The target is a family 13 glycoside hydrolase domain protein from Sulfolobaceae, and the sequence used here may be just one domain of it. Its binding site combines beta strands with the loops around them.

Target sequence: MHFMLKTKDRPLRPGEPFPLGANWIEDEDGVNFSILSENAEKIELVLYLSDQRYPKEVMEVRNRTADIWHTFLGIRSSQLYGYRVHGPYKP

Starting minibinder, 92 residues: MKLYIYDDGEEVYYTENPIIIDLPVEVKNNEELEEVVKEATKLAKKIAKKRGKNKFIAADGLQEKDIYEIHFLFLDKDGEPLNIIVRFRFVR

This is the structural model for those sequences.
Amino acid sequence: MHFMLKTKDRPLRPGEPFPLGANWIEDEDGVNFSILSENAEKIELVLYLSDQRYPKEVMEVRNRTADIWHTFLGIRSSQLYGYRVHGPYKP
Amino acid sequence: MKLYIYDDGEEVYYTENPIIIDLPVEVKNNEELEEVVKEATKLAKKIAKKRGKNKFIAADGLQEKDIYEIHFLFLDKDGEPLNIIVRFRFVR
């Protein structure tokens, strides 16, 4: 039996692979995040506090369509974010 | 449509002389955008490979009005970066 659970205080959904980037989805009141990486082993989406650049939250991007990693969050379009791309490391 | 490709190393913008590629498609929807992203990725990899930057890390997108950019990050074997930007007109 599968449950669709709402994590934290906001919607979390698989989202769509295109377009790449952080794209506001007006009908869903949230942001679709999509990044292409063929070689990553793990990608983390980092949400920052405004003006401070301190990580507020780090979450793993778990949805993947081919080599495009994606997720949807019910957050404001003004949210600062970044990615941590983890993969086969070669210094 | 035209793709404008900027490949000037650590300075992301090389404004004087972008590489210009004509594609036989127009981009009006996400399905067509997917096709352009695939072609842009192929071109960026080709350019990066010529410069010894064989490790493709990731590509992110940025929409600014009617201009869409794909920002590619590559590394060489020593971890030195190359950023390639592919710009084109896209109106959703």

All structures and binding effects described here are computed predictions, not laboratory measurements.

At the start, a binder helix rests against target F18 and P19, while binder strand residues 56 to 59 run alongside target I35 to N39. Each variant is built on the best design so far, the baseline, and compared with it.

Honestly, the K45->H/K55->W/G61->M/Y68->L mutant looks like a big step backward in the prediction. The baseline has a salt bridge from K45 to target E38, and its Y68 touches target P19 and hydrogen-bonds to the target's L20 backbone. The variant has no reliable binding pose, and no single replacement can be blamed.

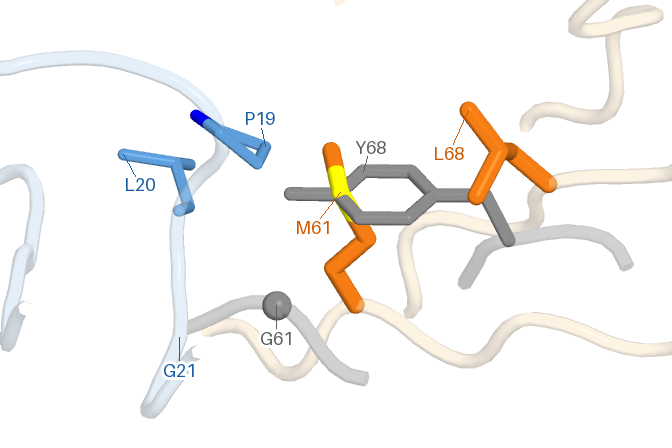
G61->M and Y68->L overlaid on the baseline pose near target P19, L20 and G21, with old side chains gray, new ones orange and target residues blue. Dashes in these pictures mark polar contacts in a single prediction; the discussion ignores those that don't recur across predictions.

Carrying A59->F, the modelled complex appears far less stable than the baseline. A59 sits against target L36 and shares a backbone hydrogen bond with it, whereas the variant cannot be placed with confidence. A phenyl ring probably keeps the two strands from coming close enough to pair.

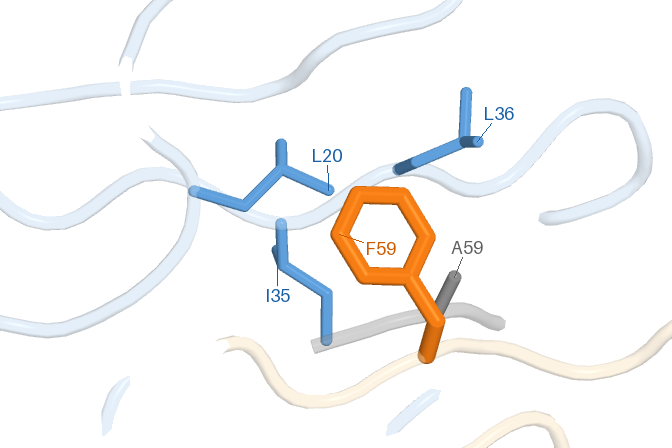
A59->F overlaid on the baseline pose beside target L20, I35 and L36.

As a result of F56->H, much of the predicted affinity is lost, and no dependable pose remains. F56 lies against target L36 and E38, with a backbone hydrogen bond to target N39. Histidine's smaller, more polar ring likely covers that patch poorly.

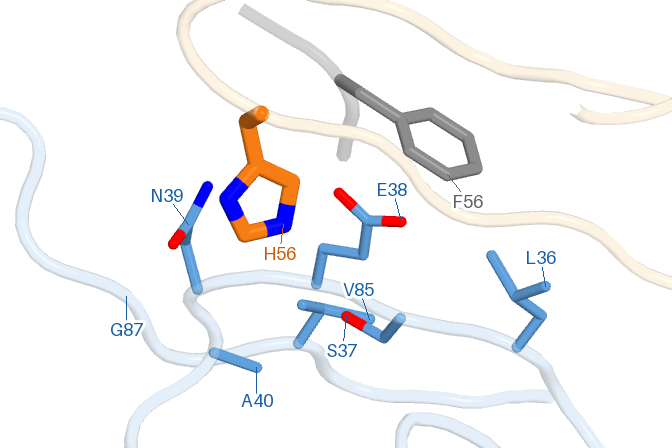
F56->H with target L36, E38, N39 and their neighbors.

The L33->I/E34->Y/I57->N/Y68->E variant, set against the baseline, is predicted to be a far weaker binder, with no convincing pose. The original residues touch target F18, P19 and V85. Putting polar asparagine and charged glutamate against such nonpolar groups may be costly, though their effects are not isolated.

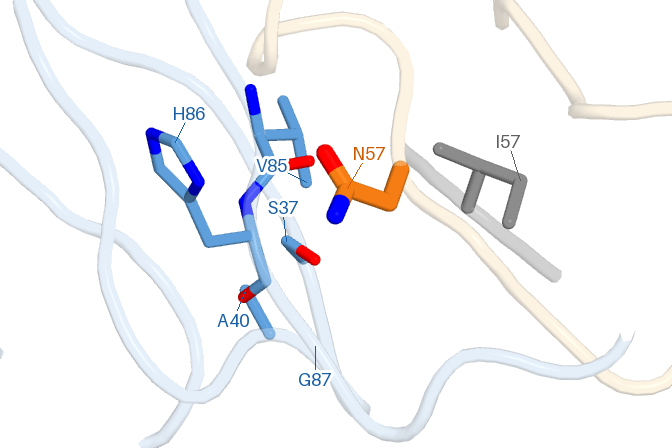
I57->N overlaid on the baseline pose near target S37 and V85.

The predicted affinity conferred by D7->E/Y13->P/K55->R/E64->D exceeds that of the baseline. Binder positions 7, 13 and 64 make no consistent target contact before or after. K55 grazes target P88 and K90, and R55 sits near the like charge of target K90, so the contacts do not explain the gain. All four replacements join the baseline.

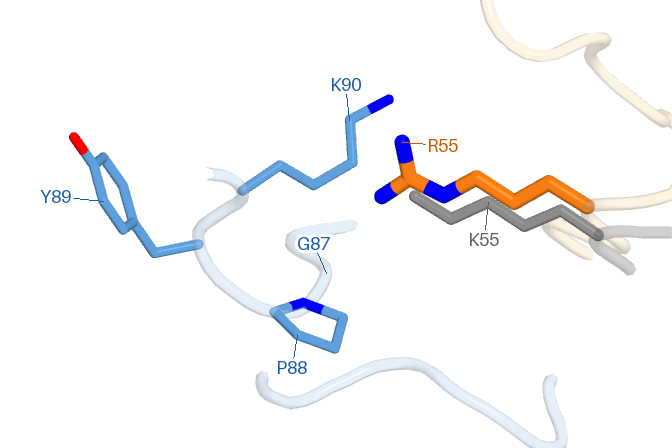
K55->R beside target G87, P88, Y89 and K90.

The N30->V/E34->Y/A59->M/R92->V mutant looks like a major predicted setback and finds no trustworthy pose. In the baseline, N30 and E34 touch target F18, and R92 hydrogen-bonds to target N23. Given the A59->F result, methionine crowding target L36 is a plausible contributor.

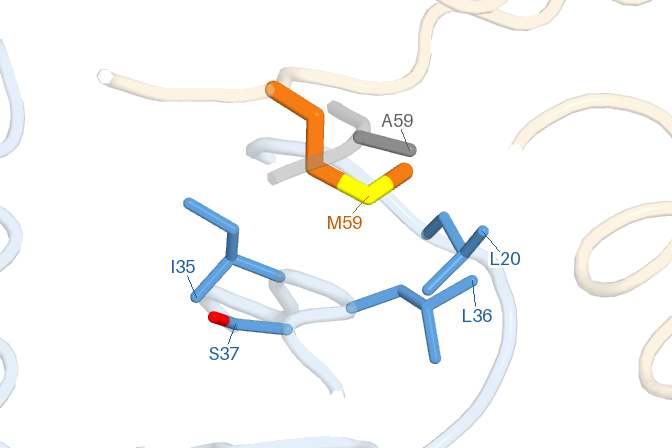
A59->M with target L20, I35, L36 and S37.

With A59->L alone, the computed complex appears much less stable than the baseline. Alanine's pairing with target L36 gives way to an uncertain placement. Leucine is hydrophobic too, so the trouble is probably size.

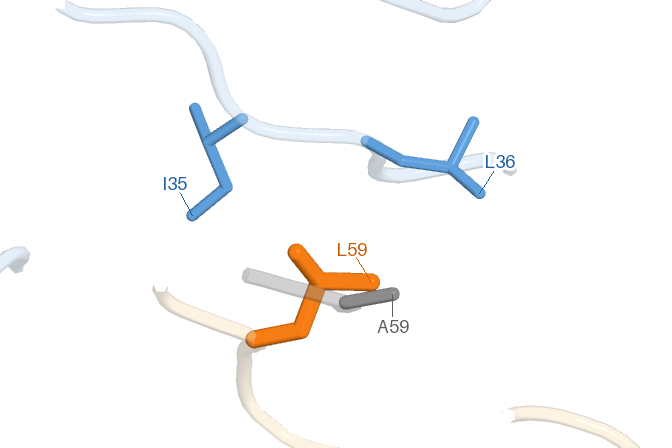
A59->L beside target I35 and L36.

As a result of N30->E/K45->R/R55->A/F56->Y, predicted affinity falls sharply, leaving no credible pose. K45 and F56 both contact target E38, so even conservative replacements might disturb that spot, but the other two could equally be responsible.

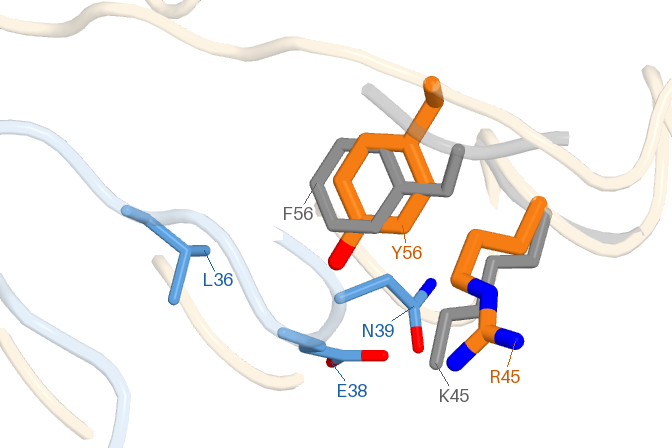
F56->Y and K45->R overlaid on the baseline pose near target L36, E38 and N39.

The D78->K variant, set against the baseline, is predicted to be a roughly equivalent binder. This binder loop position makes no lasting target contact with either charge, and the baseline keeps D78.

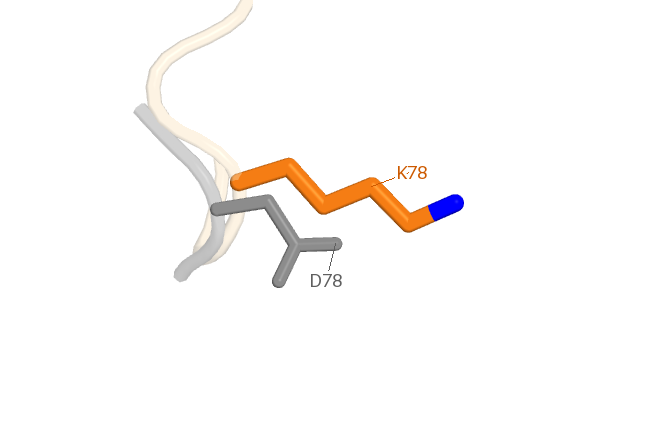
D78->K, with no target residue near enough to draw.

The computed affinity conferred by N30->V trails that of the baseline. N30 rests on target F18, but valine meets target P19 instead, and binder R92 loses its contact with that proline. Shape may matter more here than added hydrophobicity.

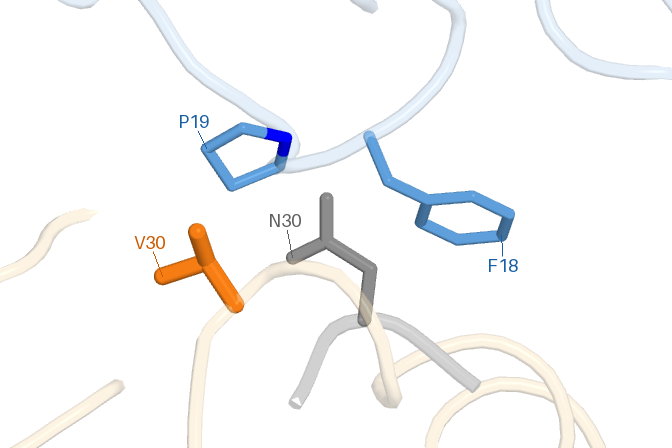
N30->V beside target F18 and P19.

Honestly, the E34->R mutant looks like a wash in the prediction, so E34 stays. Both side chains lean on target F18, which suggests that the contact uses their carbon stems and cares little about the charge at the tip.

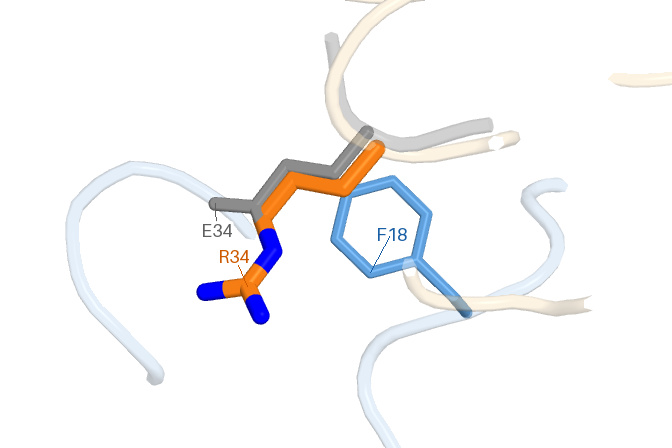
E34->R beside target F18.

Carrying F56->L, the modelled complex appears less stable than the baseline. Leucine only brushes target E38 and N39, giving up the packing against target L36 and the backbone hydrogen bond. The loss is milder than with histidine, suggesting that hydrophobicity helps but the phenyl ring fits best.

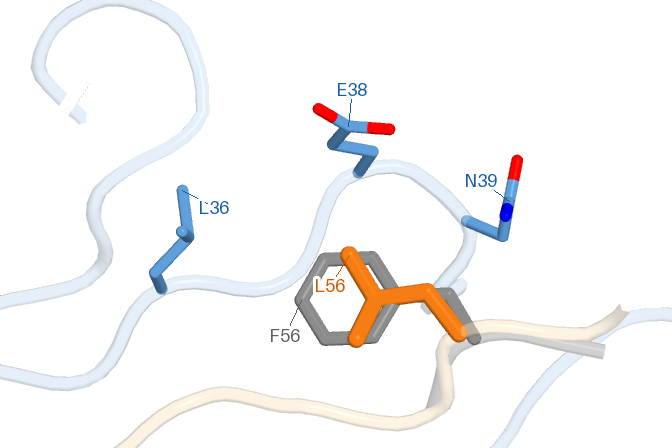
F56->L with target L36, E38 and N39.

As a result of E34->M/K45->N/Y68->I/K77->V, a great deal of predicted affinity is lost. M34 keeps target F18 and adds target A66 and I68, while position 77 stays out of contact. However, the salt bridge to target E38 becomes a hydrogen bond, the binder's new I68 lets go of target P19 and L20, and binder F56 loses its bond to target N39. The new contacts apparently cannot repay these losses.

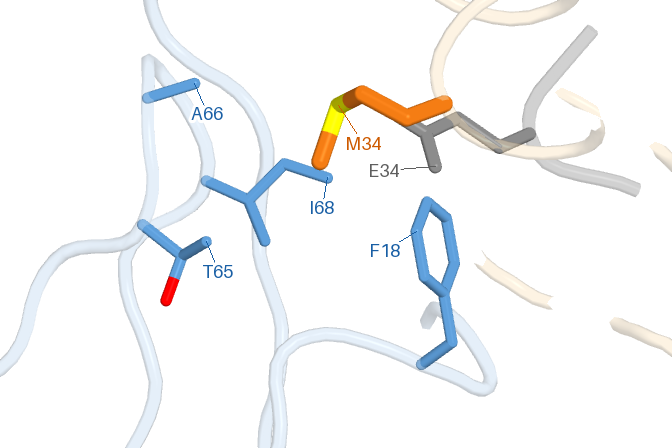
E34->M with target F18, T65, A66 and I68.

The A59->V variant is predicted to be a far weaker binder than the baseline, with no reliable pose. Even valine seems too bulky for the space alanine occupies against target L36.

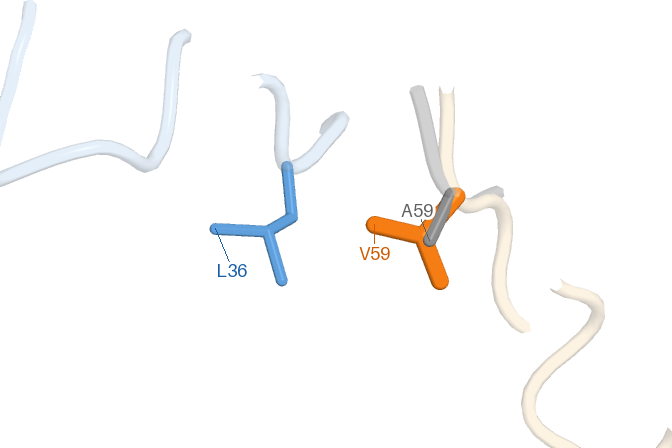
A59->V beside target L36.

The predicted affinity conferred by R51->F exceeds that of the baseline, and the replacement is carried forward. Neither side chain at this helix position holds a target contact. Elsewhere, binder M1, L3 and Y4 now meet target Y81, Y83 and Y48 respectively, while binder R92 leaves target P19. The effect looks indirect, perhaps through repositioning of the binder's N-terminus.

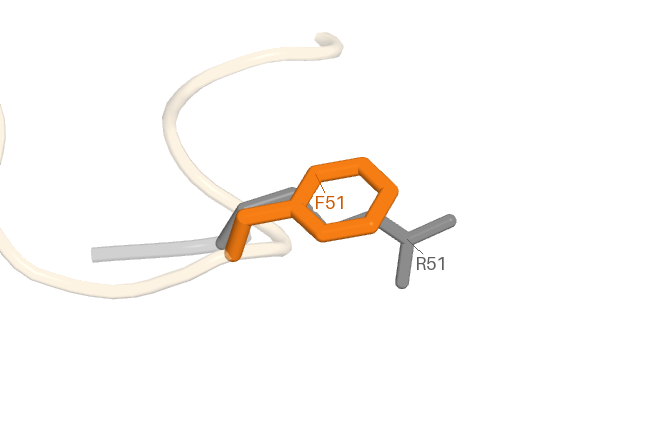
R51->F, with no target residue near enough to draw.

The N30->Y/F56->H/D60->M/G61->F mutant looks like a long step backward in the prediction, and its placement is uncertain. F56->H was already damaging alone. In addition, methionine is unlikely to reproduce D60's hydrogen bond to target Y81, and a ring replacing G61 may crowd target L20 and G21.

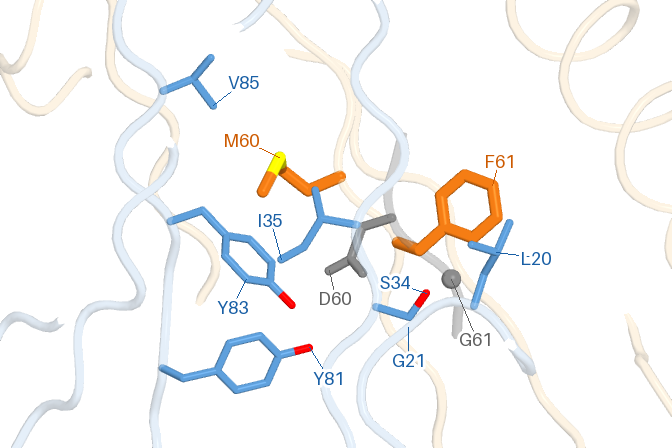
G61->F and D60->M near target L20, G21, S34 and Y81.

Carrying L3->R/Y4->F/I5->M/D60->S, the computed complex appears about as stable as the baseline, which is retained. F4 takes over target Y83 from L3, and M5 trades target V85 for target Y48 and a backbone hydrogen bond with target Y83. S60 drops the hydrogen bond to target Y81. Gains and losses plausibly cancel.

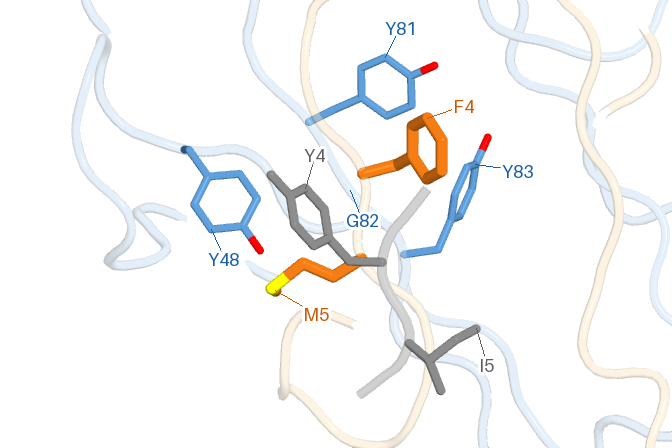
Y4->F and I5->M near target Y48, Y81, G82 and Y83, with the old binder overlaid on the new pose.

As a result of R55->Y/F56->R/L62->R/K77->R, predicted affinity drops steeply, and the binder shifts. Y55 loses R55's contact with target Y89, which R77 picks up. R56 leaves the target L36 patch to hydrogen-bond with the backbone of target V85 and P88. The N-terminal contacts with target Y48, Y81 and Y83 also disappear, which may contribute to the loss.

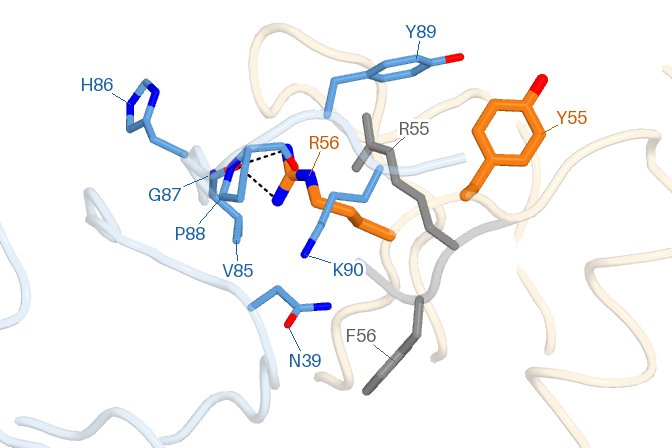
F56->R and R55->Y near target N39, V85, P88 and Y89.

The best design overall is therefore D7->E/Y13->P/R51->F/K55->R/E64->D. It is predicted to bind far better than the start, with a confidently modelled interface.

Final sequence: MKLYIYEDGEEVPYTENPIIIDLPVEVKNNEELEEVVKEATKLAKKIAKKFGKNRFIAADGLQDKDIYEIHFLFLDKDGEPLNIIVRFRFVR

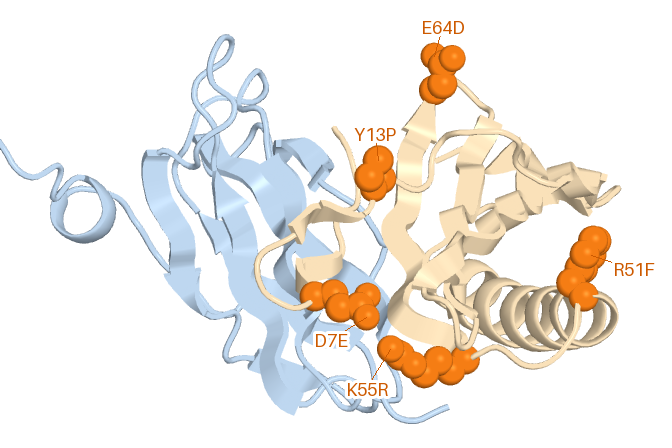
The final complex, with the target pale blue, the binder pale orange and side chains that differ from the start as orange spheres.

Above all, the predictions favor a binder strand fitted closely against target I35 to N39. That means phenylalanine at binder position 56, a tiny alanine at 59, and probably a hydrophobic I57 against target V85. On the binder helix, N30, L33, E34 and V37 cover target F18, with asparagine preferred over valine at 30 and either glutamate or arginine accepted at 34. The best design also keeps K45 paired with target E38 and Y68 against target P19 and L20, although neither was tested alone.

The predicted gains come from outside that core. Phenylalanine at binder position 51 is favored, and it comes with nonpolar and aromatic N-terminal residues lying on the target's tyrosines. The things to avoid are added bulk at 59, a smaller or more polar side chain at 56, and replacing several core contacts at once.